# Side-chain swaps in a minibinder against an ACT domain-containing protein

The target, an ACT domain-containing protein: MNELAITVIGRDRPGIVADVAEVLARLGANLTDSTMTRLRGHFAMTLICTGPDAAEVETALTPLAAEGQLLATVRAVTPDGEVAPAGEPYVLAVHGSDRMGIVAAMTRVLVDAGGNVTDLSTRLAGSLYVVLAEVELPSGVAEAVIGRLHRTAAELGVEVTLRPADPDLL

The starting minibinder, 84 residues long: SAVEEMRRELEEFVRRQGGRAEAFLFLVRFRYEGRIVPMAYILVFMKDERGKDHMTDVMFPARWLSDERVRERLRRFLERAARR

The two are predicted to dock like this:
Amino acid sequence: MNELAITVIGRDRPGIVADVAEVLARLGANLTDSTMTRLRGHFAMTLICTGPDAAEVETALTPLAAEGQLLATVRAVTPDGEVAPAGEPYVLAVHGSDRMGIVAAMTRVLVDAGGNVTDLSTRLAGSLYVVLAEVELPSGVAEAVIGRLHRTAAELGVEVTLRPADPDLL
Amino acid sequence: SAVEEMRRELEEFVRRQGGRAEAFLFLVRFRYEGRIVPMAYILVFMKDERGKDHMTDVMFPARWLSDERVRERLRRFLERAARR
């Protein structure tokens, strides 16, 4: 099965999601996964679809790209057949002053331990910078990872927490 | 929606703190026993007199935001965070 990954980035405006979806619908595309976000007046959308080939989608999106200052990319992707085993879920929160390299350094600690970042959000509010990541870690590594995260955070002058996603629910 | 109402309450709380506070609500999807459980994760930052941010946080199933008892607990959580 030929899956396409489509990325659309540009200036946010009313109707942009509908416009992109209509283009794909006209091509008979079956949208299986999609996500969209707005960041500081910018729009970013990622979609997975099947049906049309990459050239058809690229051609169909060209008018939107030219008109609305959108950048659209289309890539054929391999079906997800070789996936690392799922780990135990955690939430990473990092905060402190905005400085270069926080995300890179913190995510490197996770990756070196065999972890996987499954979602990432950052926020900058004045001088406060916050990183929130959903993470999966192999069994048995969390304590060592926490220690490494604290050491890396200290080097960067930021603070970090790693919470299990276990719902010790009320 | 209950999420939008909570975001507005956080914005009002931040405004009342006069520049001392920031607050965020994240919707986080946890995998639990093979199911995706939407969680609300609220982080509150308060500046001390030296300008350093101190974080307090709470996480719970997102569906609980519709429960007025939970919202009352969250208001008390915000009050406690402000006193720190």

The site consisted of target β-strands and the loop at the end of the target chain. The strands presented nonpolar V91, L128, V130 and L132 among polar neighbors such as H95, R123, E134 and R163, while the terminal loop ran from A165 to L170. The binder laid three strands of its own against this surface. Below, positions up to 84 belong to the binder and all higher numbers to the target.

All structures and outcomes were computed, so each verdict describes the quality of a predicted interface and was never tested at the bench. Every mutant was made from, and compared with, the best design up to that point, called the reference.

## The chain end and the patch around V130

The first mutant carried R73K, in the binder's third helix, where arginine only grazed the target's terminal residue, L170. The calculation favored the swap, and it became part of the reference. The lysine had no stable contact with the target, and binder M55 lost its packing against H95. These contacts did not explain the gain.

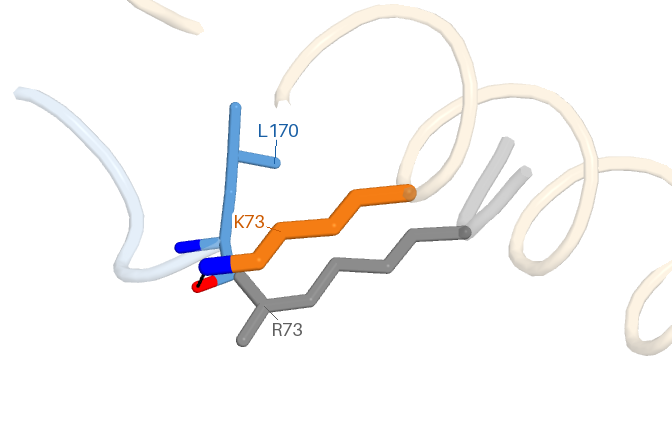
The R73K swap, with the old side chain in gray, the new one in orange and target L170 in blue. These views use one predicted model apiece and draw its polar contacts as dashes; the description keeps to bonds found in a majority of the models.

F24Y added a hydroxyl to a ring on the first strand that lay against target R123 and V130. It was predicted to be strongly deleterious, and F24 stayed. The mutant could not be placed on the target with confidence, leaving no new contacts to inspect. One possibility is that the hydroxyl would have been shielded from water without finding a hydrogen-bond partner, a common cost of tyrosine at an interface.

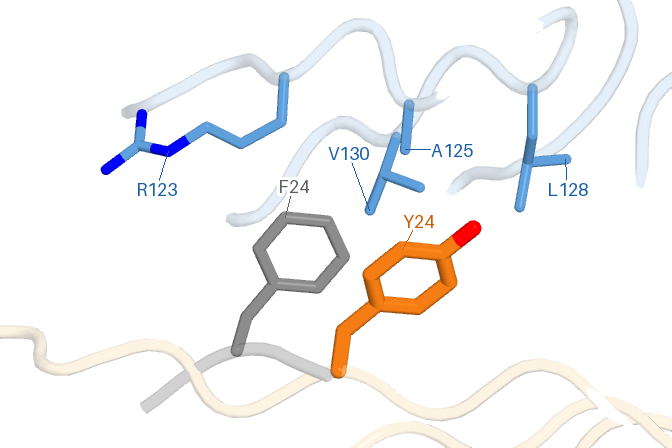
F24Y beside target R123, A125, L128 and V130.

On the second strand, F45H replaced a phenylalanine that touched target H95, L128 and V130. The calculation heavily disfavored this mutant, and it was dropped. No reliable bound arrangement emerged. Histidine is smaller and much more polar than phenylalanine, so it may have been a poor cover for the leucine and valine.

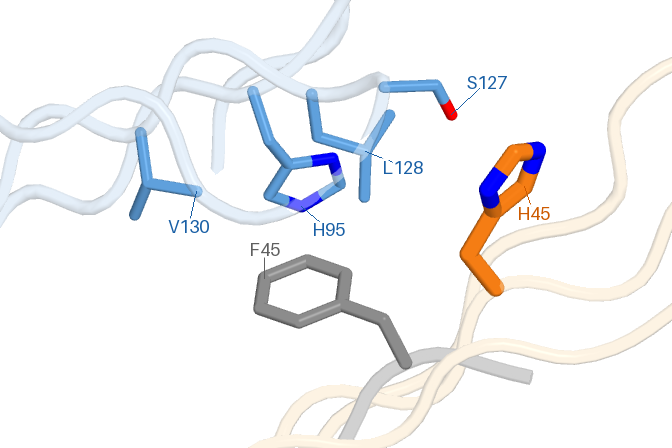
F45H with target H95, S127, L128 and V130.

F60M exchanged a third-strand ring, which brushed target P167, for a flexible nonpolar chain. The predicted effect was neutral, and the reference kept F60. The methionine rested on L170, while binder F30 lost contact with V91. The gain and the loss may have offset each other.

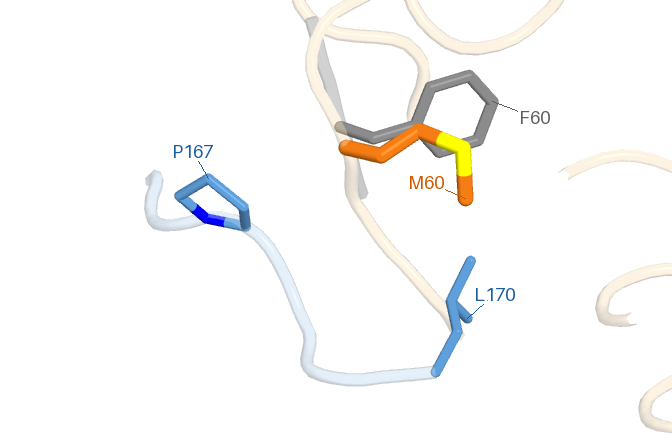
F60M near target P167 and L170.

## The middle of the sheet and its flanks

Y41 on the second strand reached target V91, L132 and R163 before the swap Y41M. This change was disfavored by the calculation and was not kept. Methionine still met V91 and L132 but no longer R163, and binder F30 picked up a contact with target Y90. A flat aromatic ring can lie along an arginine side chain, and losing that support was a plausible cause of the decline.

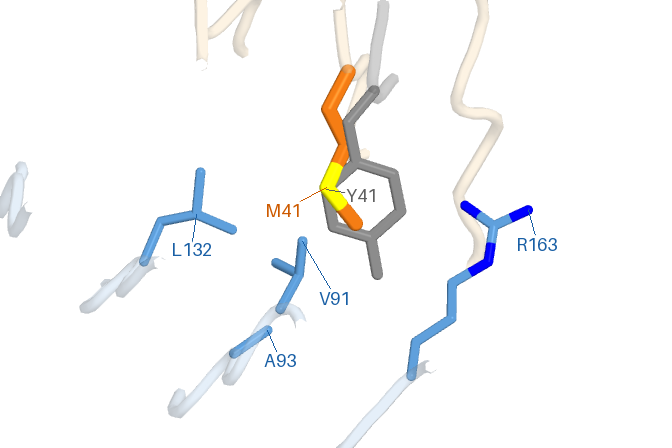
Y41M among target V91, A93, L132 and R163.

D53Y altered a third-strand aspartate that packed against target L128 and made a hydrogen bond from its backbone to H95. The swap was predicted to be beneficial and joined R73K in the reference. Tyrosine kept the same partners, including the backbone bond. The likely difference was in the nature of the packing, since an aromatic ring offers leucine a broad nonpolar surface, whereas a carboxylate prefers to stay in water.

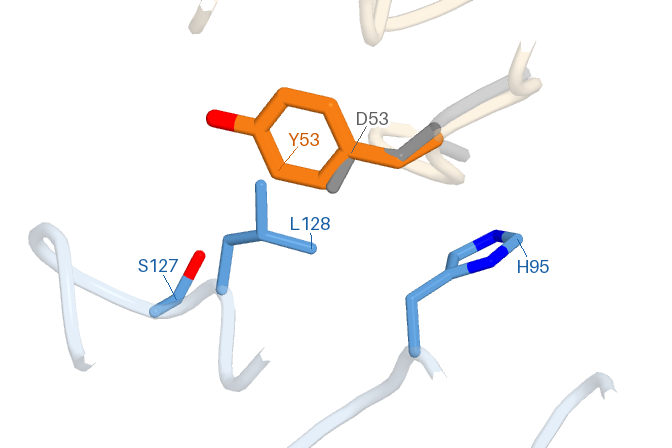
D53Y next to target H95, S127 and L128.

F30G removed a first-strand side chain that lay on A165, D166 and P167 of the target's terminal loop. The calculation favored this mutant, which became the reference. Glycine itself hardly reached A165, but its neighbors gained contacts: V28 packed against V91, and R31 packed against P89 and formed a backbone-to-backbone hydrogen bond with A165. The bulky ring may have been holding the two main chains apart. A side chain can touch the target and still obstruct a better fit.

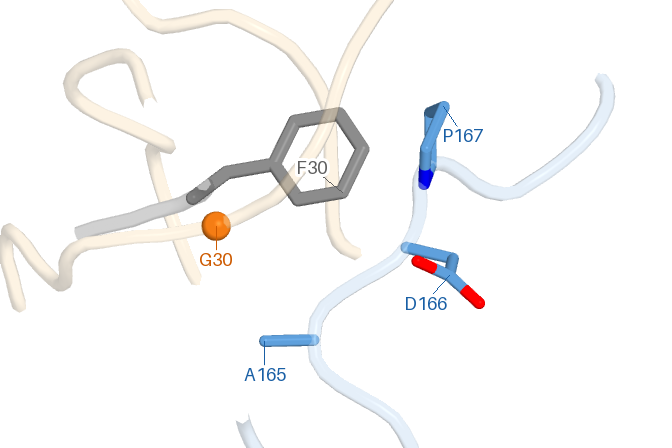
F30G alongside target A165, D166 and P167.

## Around L170, L128 and E134

K73R restored the original arginine in the third helix. In the reference as it now stood, K73 packed against target L170 and hydrogen-bonded to its backbone. The reversal was predicted to be neutral, so lysine was retained. Arginine made the same interactions, suggesting that either long, positively charged side chain could serve. The earlier advantage of lysine apparently depended on the rest of the design, which had since changed at positions 30 and 53.

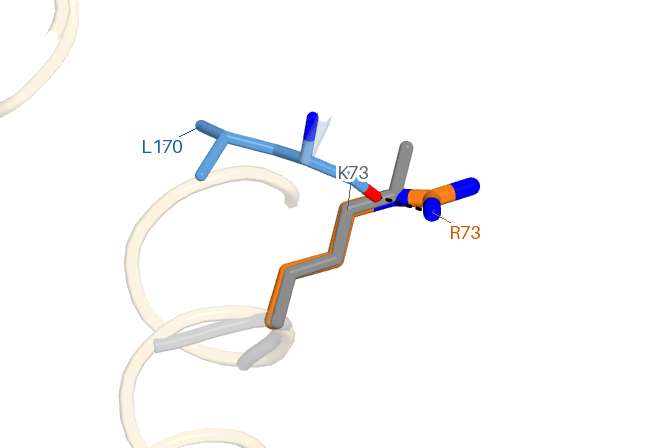
K73R beside target L170.

F45Y returned to the phenylalanine covering target H95, L128 and V130. The calculation neither favored nor disfavored it, and F45 remained. Tyrosine preserved those contacts, while binder R29 gained a hydrogen bond to T118 and a salt bridge with E134, without net benefit. Taken with F45H, this suggested that the position needed the size and nonpolar face of a six-membered ring but had room for a hydroxyl.

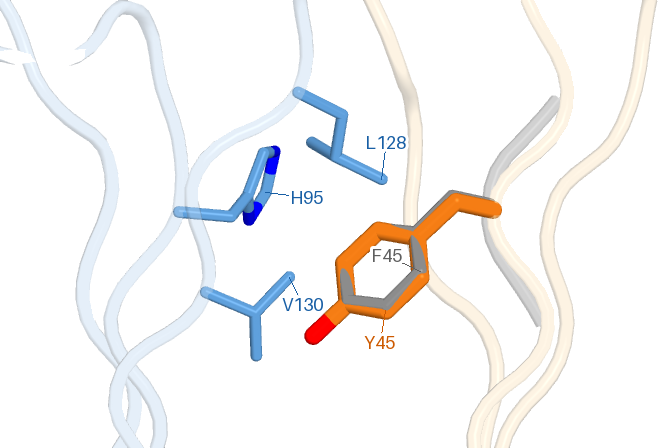
F45Y against target H95, L128 and V130.

E22Q took the charge off a first-strand glutamate that rested on target A125 and L128. The prediction was essentially unchanged, and the reference stood. Glutamine touched the same residues, so the packing probably relied on the similar shape of the two side chains more than on charge.

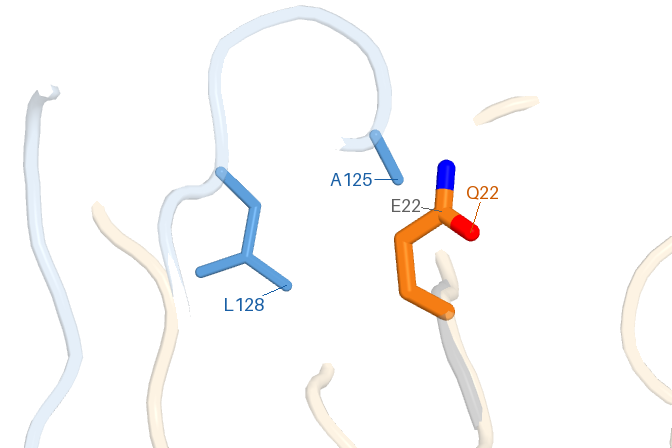
E22Q with target A125 and L128.

Farther along that strand, R29T shortened a residue whose backbone hydrogen-bonded to target E134. This swap was also computed to be neutral and was left out. Threonine kept the bond, as might be expected of an interaction made by the main chain. Elsewhere, binder L43 lost contact with L132 at no evident cost.

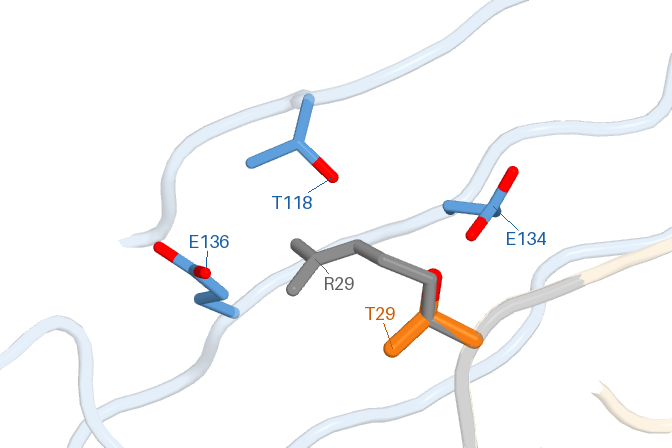
R29T near target T118, E134 and E136.

## Along R163 and the terminal loop

M39F put a ring in place of a second-strand methionine lying against target D166 and P167. The calculation showed no preference, and M39 stayed. Phenylalanine met the same loop residues, which suggested that this spot accepted nonpolar side chains of different shapes.

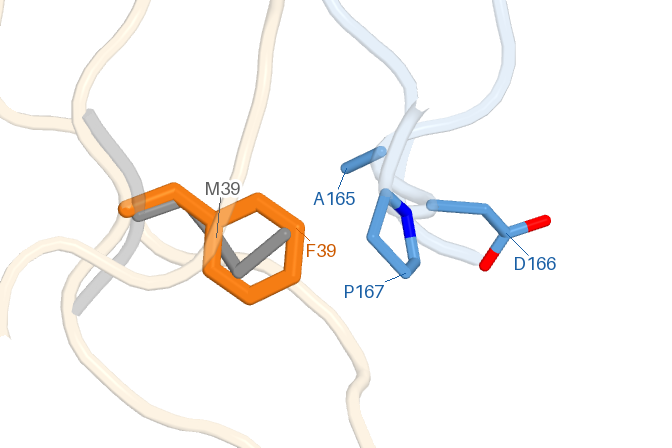
M39F beside target A165, D166 and P167.

M59Y changed a third-strand methionine that packed against target V91, R163 and A165 while its backbone hydrogen-bonded with D168. It was predicted to be deleterious and was discarded. Tyrosine held on to R163 and the backbone bonds but lost V91 and A165. Binder R31 also lost its packing against P89, its backbone bond with A165 and its salt bridge with D166. New contacts from R29 to T118, I36 to P89 and L74 to L170 did not compensate. The rigid ring probably fitted poorly where methionine could bend, shifting the binder against the loop.

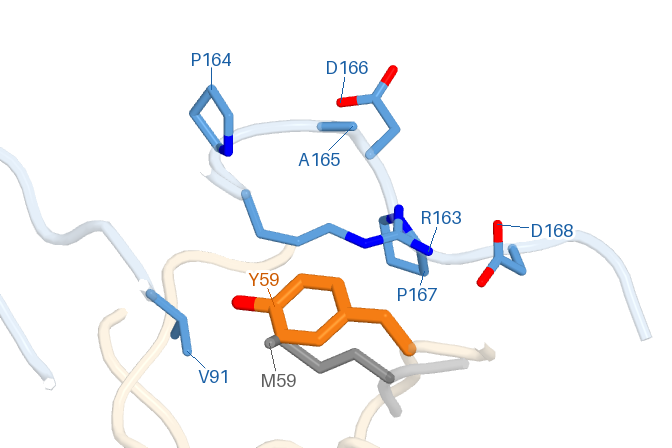
M59Y with target V91 and the stretch from R163 to D168.

M59S put a small polar residue in place of that same methionine between V91, R163 and A165. The calculation disfavored it as well, leaving M59 in the reference. Serine hydrogen-bonded to the backbone of D166 and D168 and kept the main-chain pairing with D168, but the packing was gone. V28 lost V91, Y41 lost L132, the salt bridge from R31 to D166 broke, and binder D57 came close to the likewise negative D168. Both swaps at this position gave up contact with V91 and A165, which pointed to a need for flexible, nonpolar bulk that extra hydrogen bonding could not replace.

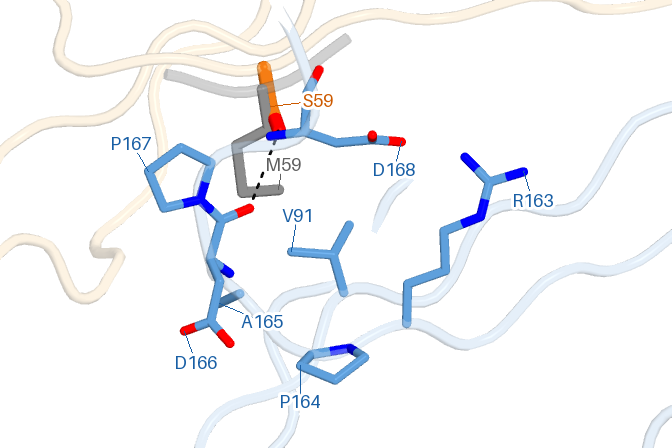
M59S among target V91, R163, A165, D166 and D168.

## Beside the charged residues R123, E159 and D166

F24W enlarged the first-strand ring that sat against target R123 and V130. Its predicted effect was neutral, and phenylalanine was kept. Tryptophan retained those partners and reached A125 and L128 too, while L43 came away from L132. Because a larger ring was tolerated, bulk alone was unlikely to explain the F24Y result, and the placement of tyrosine's hydroxyl remained the more plausible cause.

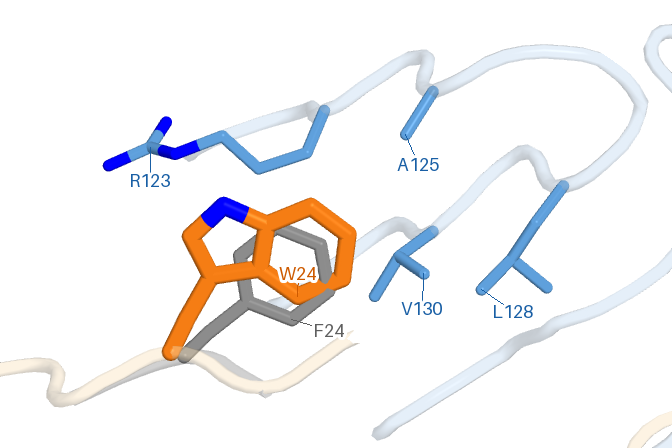
F24W against target R123, A125, L128 and V130.

K52G removed a third-strand lysine that packed against target E159 and formed a salt bridge with it. The calculation was indifferent, and the reference did not change. Glycine made no lasting target contact, and L43 again lost L132. Salt bridges open to water often contribute little because both charges are already well solvated, which may have been the case here.

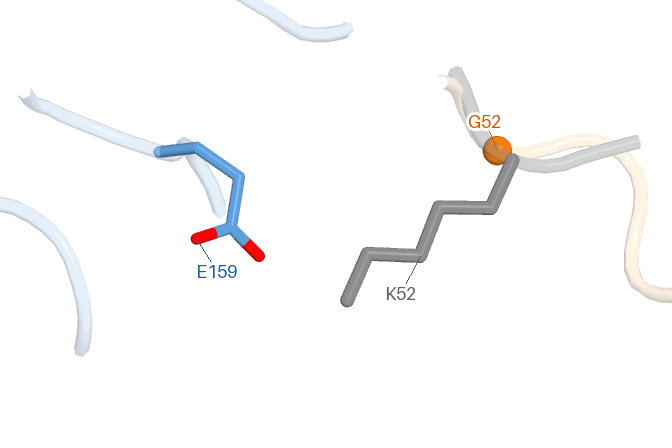
K52G near target E159.

In F26H, histidine replaced a first-strand phenylalanine that touched target S121, R123 and L132. This mutant was predicted to be neutral and was not carried forward. Histidine kept only L132, while F24 lost V130 and L43 lost L132. The contacts did not explain why these losses cost so little, although the partly polar surroundings may have suited histidine better than those of position 45.

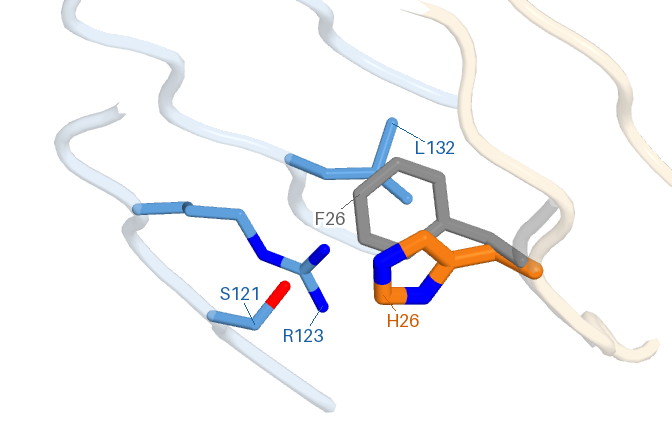
F26H with target S121, R123 and L132.

R31D reversed the charge of a first-strand arginine that packed against target P89, formed a salt bridge with D166 and shared a backbone hydrogen bond with A165. The computed outcome was level with the reference, which kept R31. Aspartate preserved only the backbone bond, while M59 gained contact with D166 and L43 lost L132. The arginine's side-chain contacts thus seemed dispensable, at least with the main-chain bond intact.

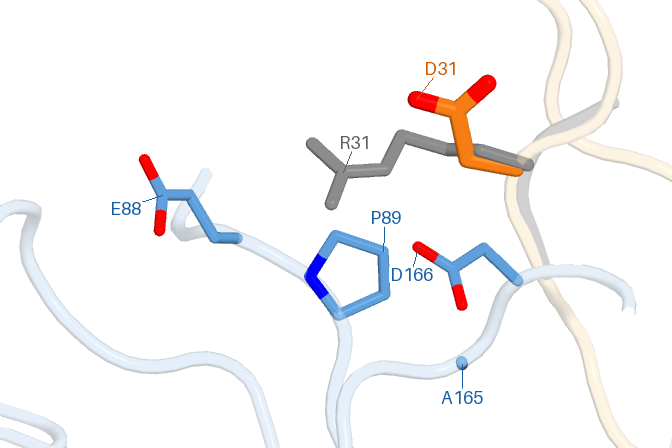
R31D beside target E88, P89, A165 and D166.

## The interface as a whole

The best design combined R73K, D53Y and F30G. The calculation strongly favored it over the start, and its interface was predicted with confidence.

Its sequence: SAVEEMRRELEEFVRRQGGRAEAFLFLVRGRYEGRIVPMAYILVFMKDERGKYHMTDVMFPARWLSDERVREKLRRFLERAARR

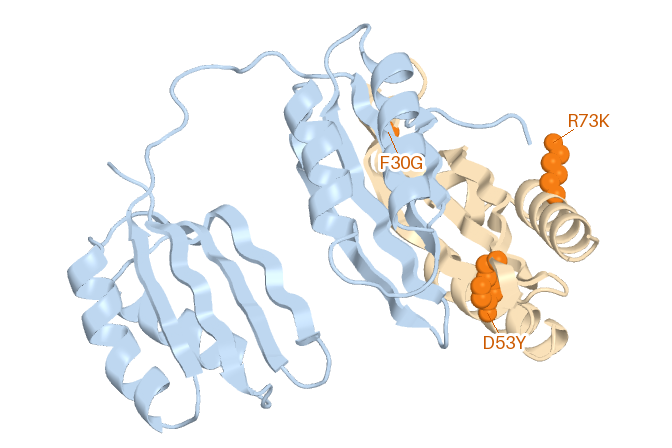
The whole final complex, with the target in pale blue, the binder in pale orange and the side chains that differ from the start as orange spheres.

Against this target, the predictions favored a binder sheet that covered the nonpolar strand residues with well-matched side chains. That meant phenylalanine or tryptophan at position 24 against R123 and V130, phenylalanine or tyrosine at 45 against H95, L128 and V130, and tyrosine over aspartate at 53 beside L128. Around V91 and R163, they preferred an aromatic tyrosine at 41 and a flexible methionine at 59.

At the terminal loop, the favored design had glycine at 30, backbone hydrogen bonds from positions 31 and 59 to A165 and D168, and lysine at 73 reaching L170, where arginine did about as well in the final background. Positions 22, 26, 29, 31, 39, 52 and 60 each tolerated the one swap tried, and the salt bridges from 31 and 52 were individually expendable. The choices to avoid, according to the predictions, were tyrosine at 24 and histidine at 45 above all, followed by methionine at 41, tyrosine or serine at 59, and a bulky phenylalanine at 30.